An arginine stands among the largely hydrophobic side chains of this helical site, with a tryptophan and a tyrosine nearby. The target is a lysozyme inhibitor LprI family protein from Acinetobacter, possibly just one domain of it, and the binder is an 86-residue minibinder.

Target sequence: MLTVSQFTFADESKFTKQFSICMDNSRGTTSEMLDCMGIETKYQDTRLNKAYKEVMVTLTAECKSQLQQVQRAWIKYRDTNCNFYADSLATLNSANCFMEITASRVALLQIGI

Starting binder: NSKRLEAIIKVELELAEAISAMINTGDESTAELQKKAFSIVEIVVKIIKNSDDEDKETVYSKALEELKDKGFDEQVIALLKERLSQ

Modelled complex:
Amino acid sequence: MLTVSQFTFADESKFTKQFSICMDNSRGTTSEMLDCMGIETKYQDTRLNKAYKEVMVTLTAECKSQLQQVQRAWIKYRDTNCNFYADSLATLNSANCFMEITASRVALLQIGI
Amino acid sequence: NSKRLEAIIKVELELAEAISAMINTGDESTAELQKKAFSIVEIVVKIIKNSDDEDKETVYSKALEELKDKGFDEQVIALLKERLSQ
Repeated sequence: MLTVSQFTFADESKFTKQFSICMDNSRGTTSEMLDCMGIETKYQDTRLNKAYKEVMVTLTAECKSQLQQVQRAWIKYRDTNCNFYADSLATLNSANCFMEITASRVALLQIGI
Repeated sequence: NSKRLEAIIKVELELAEAISAMINTGDESTAELQKKAFSIVEIVVKIIKNSDDEDKETVYSKALEELKDKGFDEQVIALLKERLSQ
């Protein structure tokens, strides 16, 4: 069972101020919240690709291959995990899952920069 | 820095290989493990990331307890513990 805390946005350091403004203006409707989350997820995907490219320059040849394998597995994990919701909030939970997990992966890769 | 990330990547691969071995020895409880395999990896990596001076056994023990708290099958946790202690 998912907790209510998945819909709190107290840690704004992971997400843009534009996301916070978008959510505040959404009037709480599902479709407007989904639009906000979709925009933020696209931004986090861009950050992820940038971090991946920057990290790749810094790694040994062996570790480049290892990161490539791990990153492919992570993408499948994200897709499988975030598409596995069956409650009445399934669409919002899925969108939040993609947004949160992508931002967390960026933060992990940025350790190497 | 890149050395720290390389260590994390290696741990991610070791955990992924351990999980795959458990799935390949196969019973029905491993289907849930397959779906959540990388969430297990992320929990362990998060603990390692926040535990610069703790030994590996303590980090893995904390991670295994968190898996119990999240409702993972104790047989899966026991097998993972055995594999990681090698």

Every structure and binding outcome here comes from computation, and none from measurement.

The binder's first helix lays Leu5, Ile8, Ile9 and Leu13 against the target, while its Glu12 forms a salt bridge with that arginine, Arg105. From the second helix, Phe38 meets the target's Val70, Trp74 and Tyr77. Mutations are always in the binder, and each design is built on and compared with the baseline, meaning the best design so far.

Should p.Leu5Val and p.Glu12Gln be made, predicted recognition of the target deteriorates sharply. In the baseline, Leu5 nestles among the target's Val55, Leu109 and Gly112, and Glu12 rests on Val70 while pairing with Arg105. Valine has less reach and glutamine has no charge, so either could be responsible. The variant has no reliable pose to inspect.

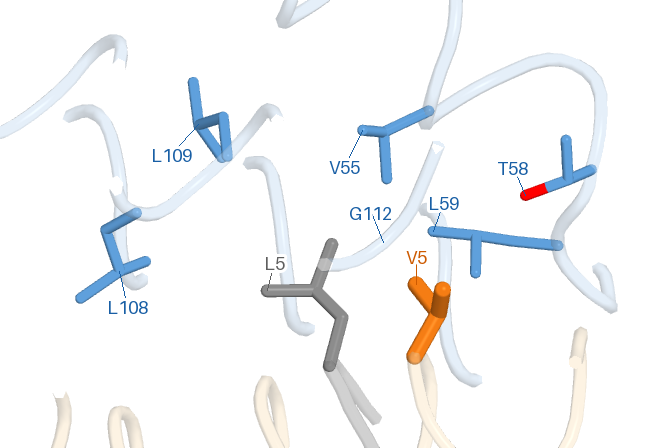
The site of p.Leu5Val near Val55, Leu109 and Gly112, with the old side chain gray, the new one orange and target residues blue. Here and below, any dashes link polar atoms that lie close in one sampled model; the description keeps to bonds found in a majority of the models.

The computed outcome of p.Glu12Lys with p.Lys49Pro is a large loss of binding. No convincing complex emerges. Lysine would put a positive charge beside the target's Arg105, while proline removes a side chain touching the target's Ile111 and probably disturbs the binder's second helix.

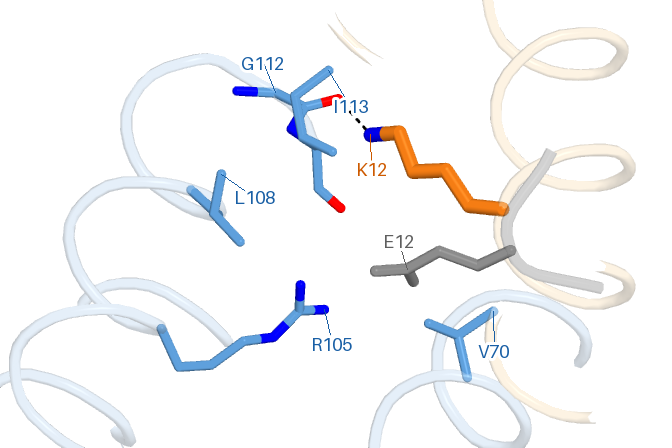
p.Glu12Lys beside the target's Val70, Arg105 and Leu108.

Scoring of p.Leu5Trp, p.Ile9Thr and p.Leu13Asp places their predicted binding far below the baseline, with the pose unresolved. Ile9 normally contacts the target's Cys63, Gln66 and Leu67, and Leu13 covers Gln66 and Val70. Making both polar plausibly spoils the helix's greasy face, and tryptophan may be too bulky at position 5.

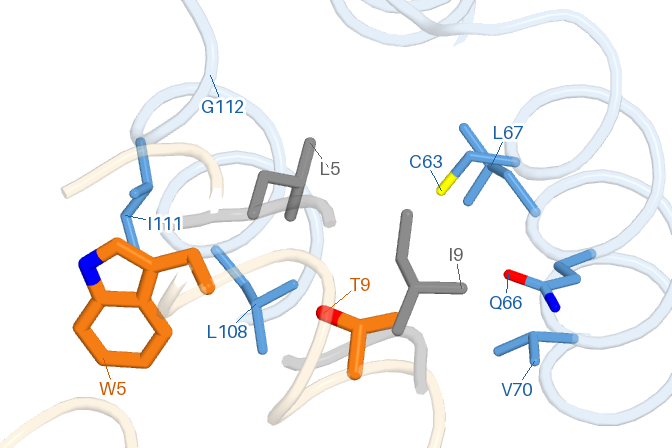
p.Leu5Trp and p.Ile9Thr laid onto the earlier pose, near the target's Cys63, Leu67 and Leu108.

Following p.Asn1Asp, p.Glu12Met and p.Lys49Met, the modelled complex is much less stable and its geometry uncertain. Asn1 hydrogen-bonds to the target's Ile111 through the backbone, which aspartate could also do, and methionine could replace the greasy stem of Lys49. Met12 cannot form a salt bridge, making it my main suspect.

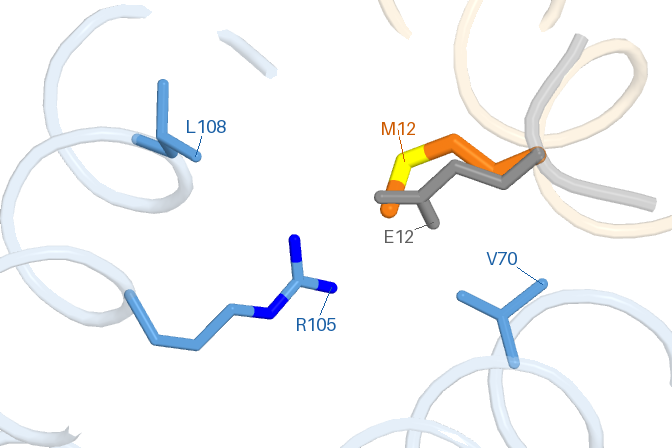
p.Glu12Met with the target's Val70, Arg105 and Leu108.

Where p.Glu6Ser and p.Lys35Glu are made, predicted affinity slips. Glu6 lies along the target's Leu59 and Cys63 and hydrogen-bonds to the Thr60 backbone. Serine loses that bond and only grazes those residues, apparently being too short. Binder Ser2 also leaves target Thr58, and Ile9 leaves Cys63. Glu35 trades a faint touch on the target's Tyr77 for contact with Thr80, without rescuing the design.

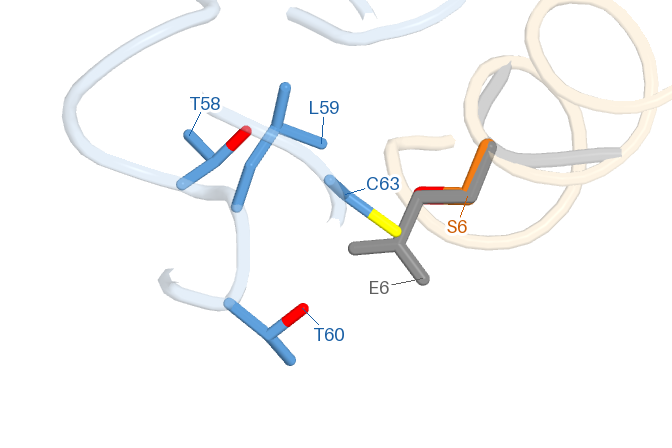
p.Glu6Ser beside the target's Leu59, Thr60 and Cys63.

Should p.Arg4Tyr and p.Leu5Ser be made, recognition is expected to deteriorate badly. Arg4 only brushes the target's Ile111, whereas Leu5 occupies a hydrophobic patch that a small, polar serine would leave uncovered. That points toward position 5, though there is no dependable pose to check.

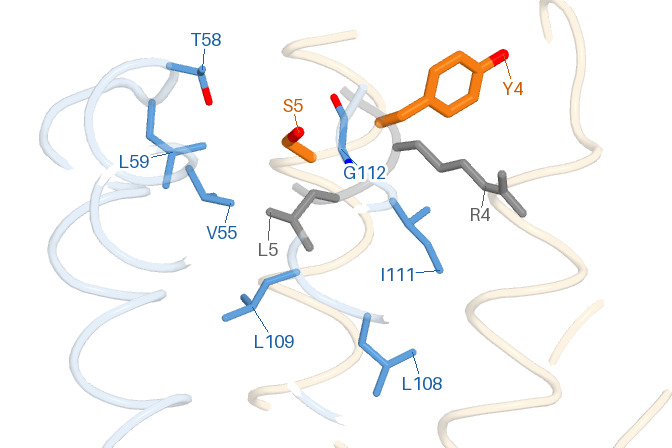
p.Leu5Ser and p.Arg4Tyr near the target's Val55, Leu109, Ile111 and Gly112.

The predicted outcome of p.Glu12Asp with p.Lys35Arg is a severe loss of binding. Both mutations conserve charge, yet the binder finds no credible placement. Since Lys35 hardly meets the target, I suspect that aspartate, one methylene shorter than glutamate, cannot both cover the target's Val70 and reach Arg105.

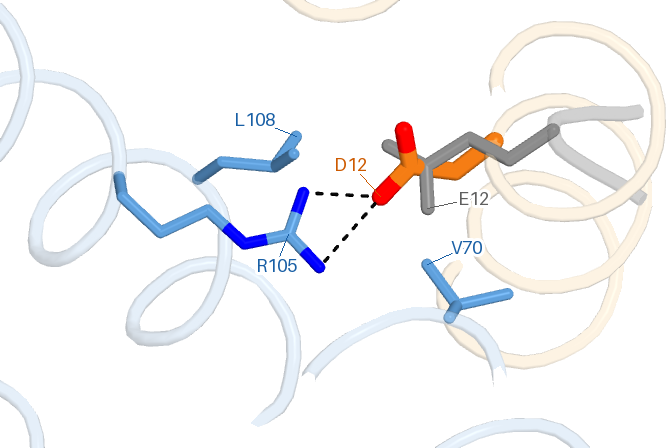
p.Glu12Asp with the target's Val70 and Arg105.

Scoring of p.Ser2Lys and p.Gln75Glu puts predicted binding level with the baseline. Lys2 keeps contact with the target's Thr58 and adds a hydrogen bond to its backbone, while position 75 stays off the interface. Binder Lys35 and Ala37 pick up target Phe84 and Tyr77, respectively, but Asn1 exchanges its backbone bond to Ile111 for simple packing. The changes may cancel, and neither mutation is kept.

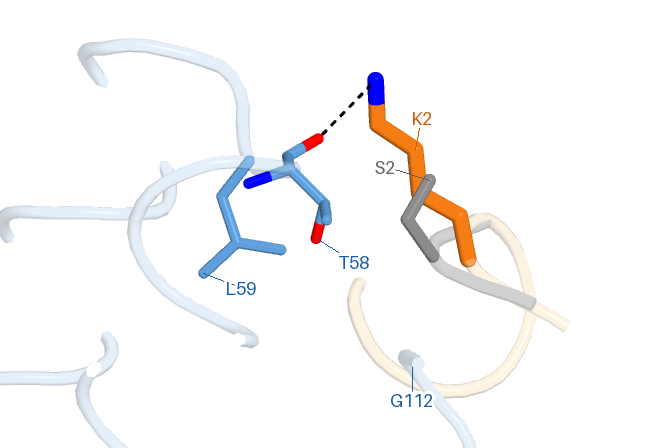
p.Ser2Lys near the target's Thr58 and Leu59.

Following p.Glu12Leu and p.Glu42Thr, the complex is predicted to be far less stable, with no trustworthy pose. Leucine could cover the target's Val70 but offers Arg105 no partner. Glu42 only skims the target's Trp74, Tyr77 and Ile101, so position 12 seems the likelier cause.

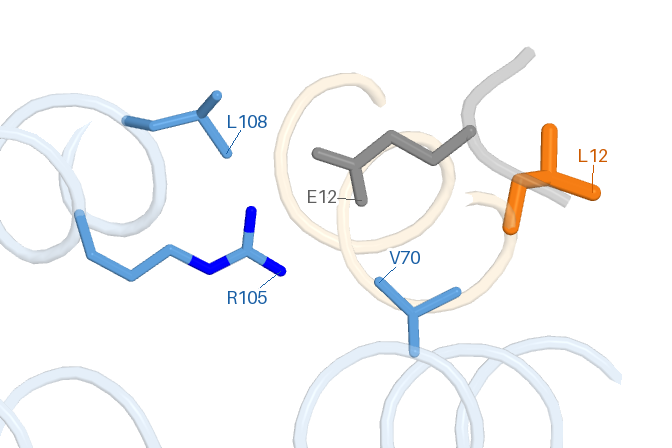
p.Glu12Leu laid onto the earlier pose, by the target's Val70 and Arg105.

Where p.Leu13Tyr and p.Lys35Ala are made, predicted affinity climbs. Tyr13 retains the target's Gln66 and Val70 and extends to Gln69, as a broad ring can. Ala35 settles against the target's Lys76 and Tyr77, perhaps because it is smaller and brings no positive charge near Lys76. Binder Glu42 now leans on Tyr77 too, although Ser2 packs less against Thr58. Either mutation could supply the gain, and both enter the baseline.

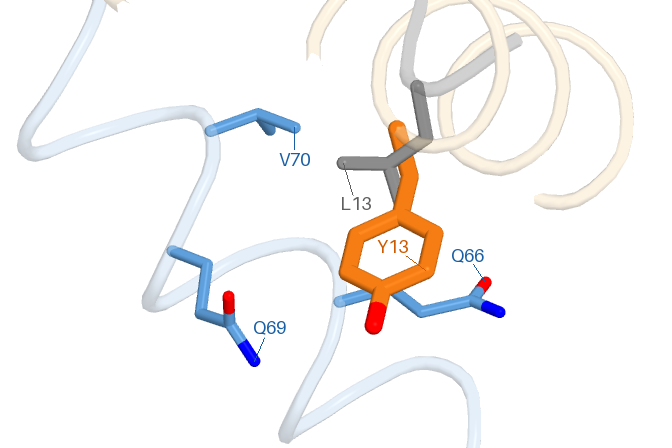
p.Leu13Tyr with the target's Gln66, Gln69 and Val70.

Should p.Ser2Leu and p.Thr30Glu be made, modelled recognition improves. Ser2 hydrogen-bonds to the backbone of the target's Thr58 in the current baseline. Leu2 instead lays a nonpolar side chain against that residue, and binder Leu5 gains contact with the target's Ile111. Position 30 has no lasting contact either way, so tighter packing at the helix's start is the visible explanation, though Glu30 could act indirectly. Both are carried forward.

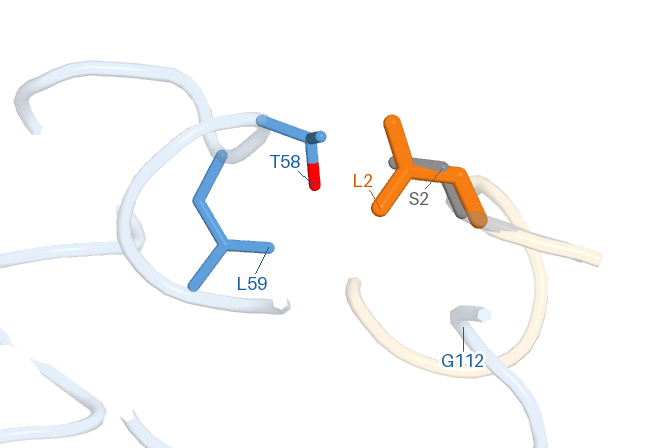
p.Ser2Leu near the target's Thr58, Leu59 and Gly112.

The computed outcome of p.Ile19Val, p.Phe38Gln and p.Val41Lys is a loss of binding. Phe38 spans the target's Val70, Ala73, Trp74 and Tyr77, but Gln38 holds only Tyr77, and binder Glu42 loses that ring. Reduced hydrophobic coverage is a reasonable explanation. Positions 19 and 41 make no persistent target contact, although their mutations could affect the binder's own fold.

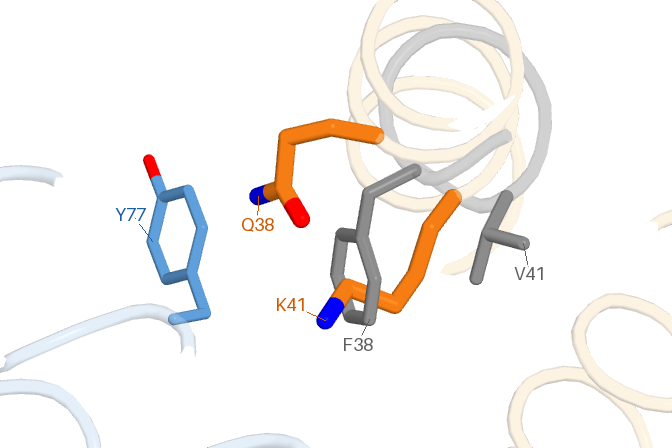
p.Phe38Gln and p.Val41Lys near the target's Tyr77, with the old binder laid onto the new pose.

Scoring of p.Ser39Gly and p.Val45Asn places predicted binding below the baseline. Ser39 rests on the target's Tyr77, which glycine scarcely reaches, and Asn45 loses valine's light touch on Leu108. Binder Leu5 also releases target Ile111, and Glu12 comes off Val70. Both new residues are poor helix formers, so a less steady second helix might loosen the wider interface.

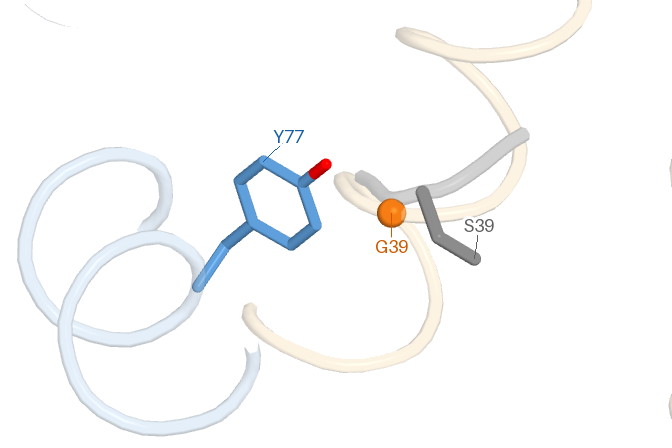
p.Ser39Gly beside the target's Tyr77.

Following p.Leu2Lys and p.Phe38Gln, the modelled complex is less stable. Gln38 again keeps only the target's Tyr77, and binder Arg4 and Leu5 lose Ile111, with Leu5 also leaving Leu109. There are gains: Lys2 bonds to the target's Thr58 backbone and reaches Leu59, Glu30 pairs with Lys76, and Val45 and Lys49 meet Leu108 and Ile111, respectively. These apparently do not repay the lost packing.

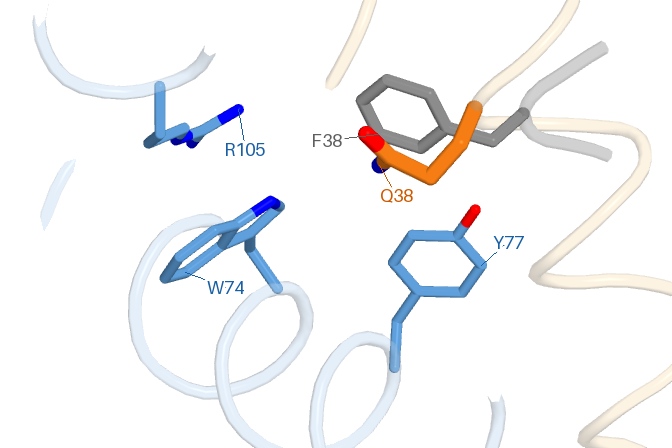
p.Phe38Gln near the target's Trp74, Tyr77 and Arg105, with the old binder laid onto the new pose.

Where p.Asn1Ser, p.Phe38Leu and p.Lys49Leu are made, expected affinity climbs. Ser1 preserves the backbone hydrogen bond to the target's Ile111. Leu38 gives up Val70 but still contacts Ala73, Trp74 and Tyr77, so an aromatic ring seems unnecessary here. Lys49 merely skirts the target's Ser104, Ala107, Leu108 and Ile111, whereas Leu49 sits against Leu108, a natural hydrophobic match. All three join the baseline, their individual contributions unknown.

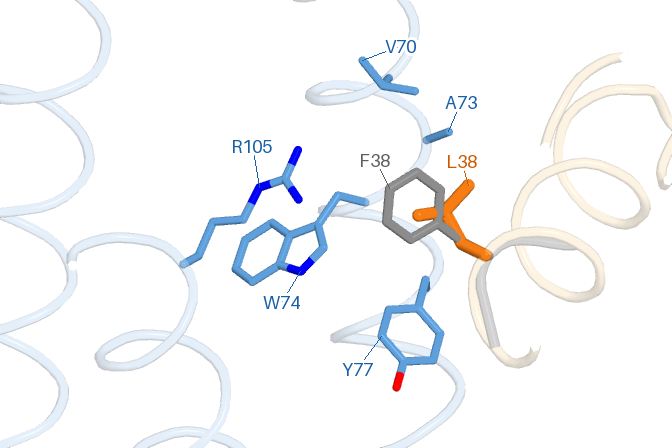
p.Phe38Leu with the target's Val70, Ala73, Trp74 and Tyr77.

Should p.Val45Asn and p.Asp73Glu be made, predicted recognition deteriorates greatly. Neither binder position touches the target consistently, before or after, so the contacts do not explain it. Asn45 has now appeared in two weaker designs and may unsettle the second helix, but an effect of Glu73 in its loop is also possible.

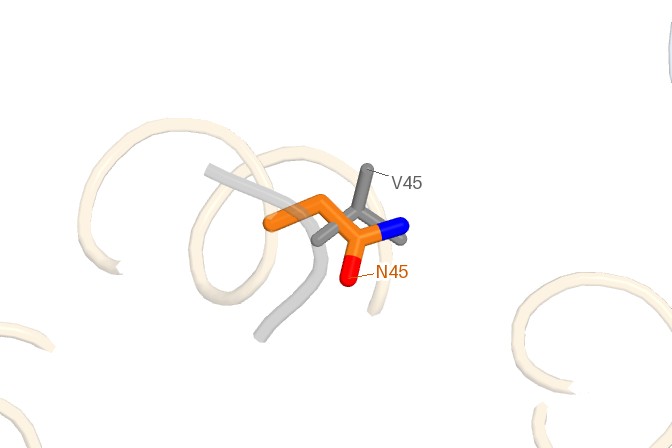
p.Val45Asn, with no target residue close enough to be drawn.

The modelled outcome of p.Leu5Phe with p.Ala35Glu is a large loss of binding. Phe5 keeps leucine's target neighbours and adds Leu59 and Leu67, while Glu35 retains Lys76 and Tyr77 and hydrogen-bonds to Thr80. However, binder Ile9 loses target Leu59 and Arg4 loses Ile111. The ring may wedge the helix out of position, or glutamate may fit poorly where alanine sits close. Extra contacts need not mean a better fit.

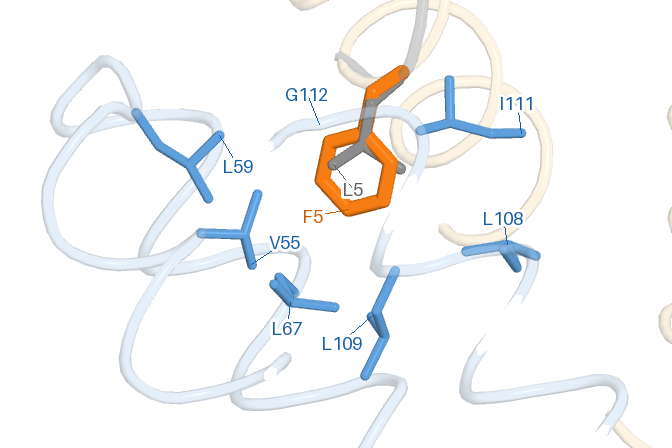
p.Leu5Phe among the target's Val55, Leu59, Leu67, Leu108 and Leu109.

Scoring of p.Ala35Lys, p.Leu38Gln and p.Glu42Asp puts predicted binding below the baseline. Lys35 loses the target's Lys76 and only brushes Tyr77 and Phe84, and Gln38 loses Ala73. Glu42, which in this baseline both contacts Tyr77 and forms a salt bridge with Arg105, becomes a shorter aspartate that drops the bridge and hardly reaches the ring. Binder Ser39 leaves Tyr77 as well, suggesting that the second helix loosens as a whole.

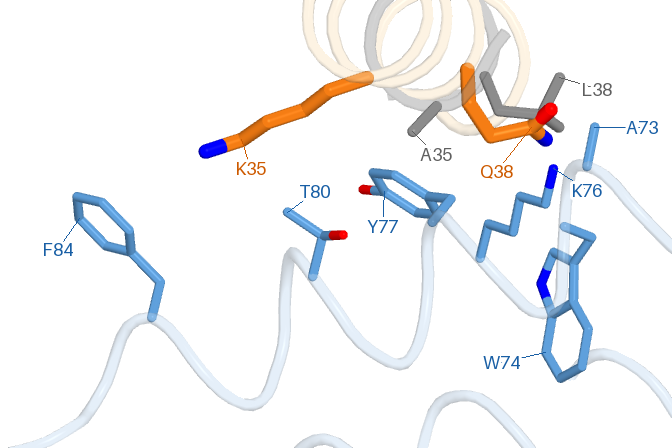
p.Leu38Gln and p.Ala35Lys near the target's Ala73, Trp74, Lys76 and Tyr77.

Following p.Gln34Leu and p.Leu38Gln, the complex is predicted to be about equally stable. Gln34 only grazes the target's Gln69 and Ala73, whereas Leu34 lies against Tyr77 and Thr80. Gln38 moves from Ala73 and Trp74 to Asn81 and Ile101, keeping Tyr77. Binder Ile19, Ala37 and Val41 also reach Tyr77 as Ala35 leaves it, while Arg4 loses target Ile111 and Leu5 loses Leu108. This rearranged hydrophobic cover may compensate for the glutamine, so position 38 depends on its context. Neither mutation is kept.

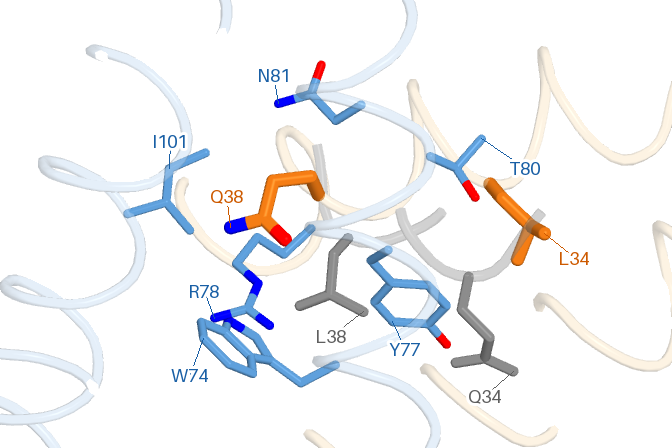
p.Leu38Gln and p.Gln34Leu near the target's Tyr77, Thr80, Asn81 and Ile101, with the old binder laid onto the new pose.

The best design overall carries p.Asn1Ser, p.Ser2Leu, p.Leu13Tyr, p.Thr30Glu, p.Lys35Ala, p.Phe38Leu and p.Lys49Leu. Its predicted binding is far better than the starting binder's, and its interface is modelled with confidence.

Final binder: SLKRLEAIIKVEYELAEAISAMINTGDESEAELQAKALSIVEIVVKIILNSDDEDKETVYSKALEELKDKGFDEQVIALLKERLSQ

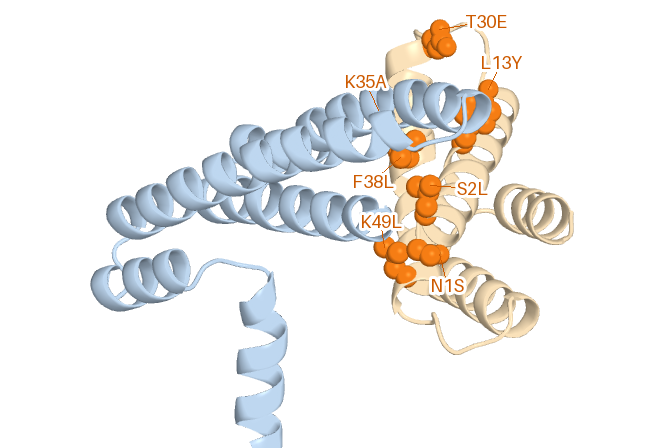
The final complex, with the target pale blue, the binder pale orange and side chains that differ from the start as orange spheres.

The predictions favor a first helix with a medium-sized hydrophobic face: Leu5 among the target's Val55, Leu108, Leu109, Ile111 and Gly112, Ile8 on Leu108, and Ile9 against Leu59, Cys63, Gln66 and Leu67. They also favor long acidic side chains, with Glu6 reaching the target's Thr60 backbone and Glu12 and Glu42 pairing with Arg105. Every design that replaces Leu5 or Glu12 fares far worse, although each carries another mutation too.

Around that core, they favor Leu2 on the target's Thr58, Tyr13 across Gln66, Gln69 and Val70, and Leu49 on Leu108. The target's Trp74 and Tyr77 appear to want nonpolar cover, supplied by Leu38, with small Ala35 and Ser39 close against Tyr77. They disfavor shortening the glutamates, resizing Leu5, making positions 9 and 13 small and polar, and putting glutamine at 38 without other hydrophobic support. Glycine at 39, asparagine at 45 and proline at 49 also look best avoided, plausibly because the second helix must hold its shape.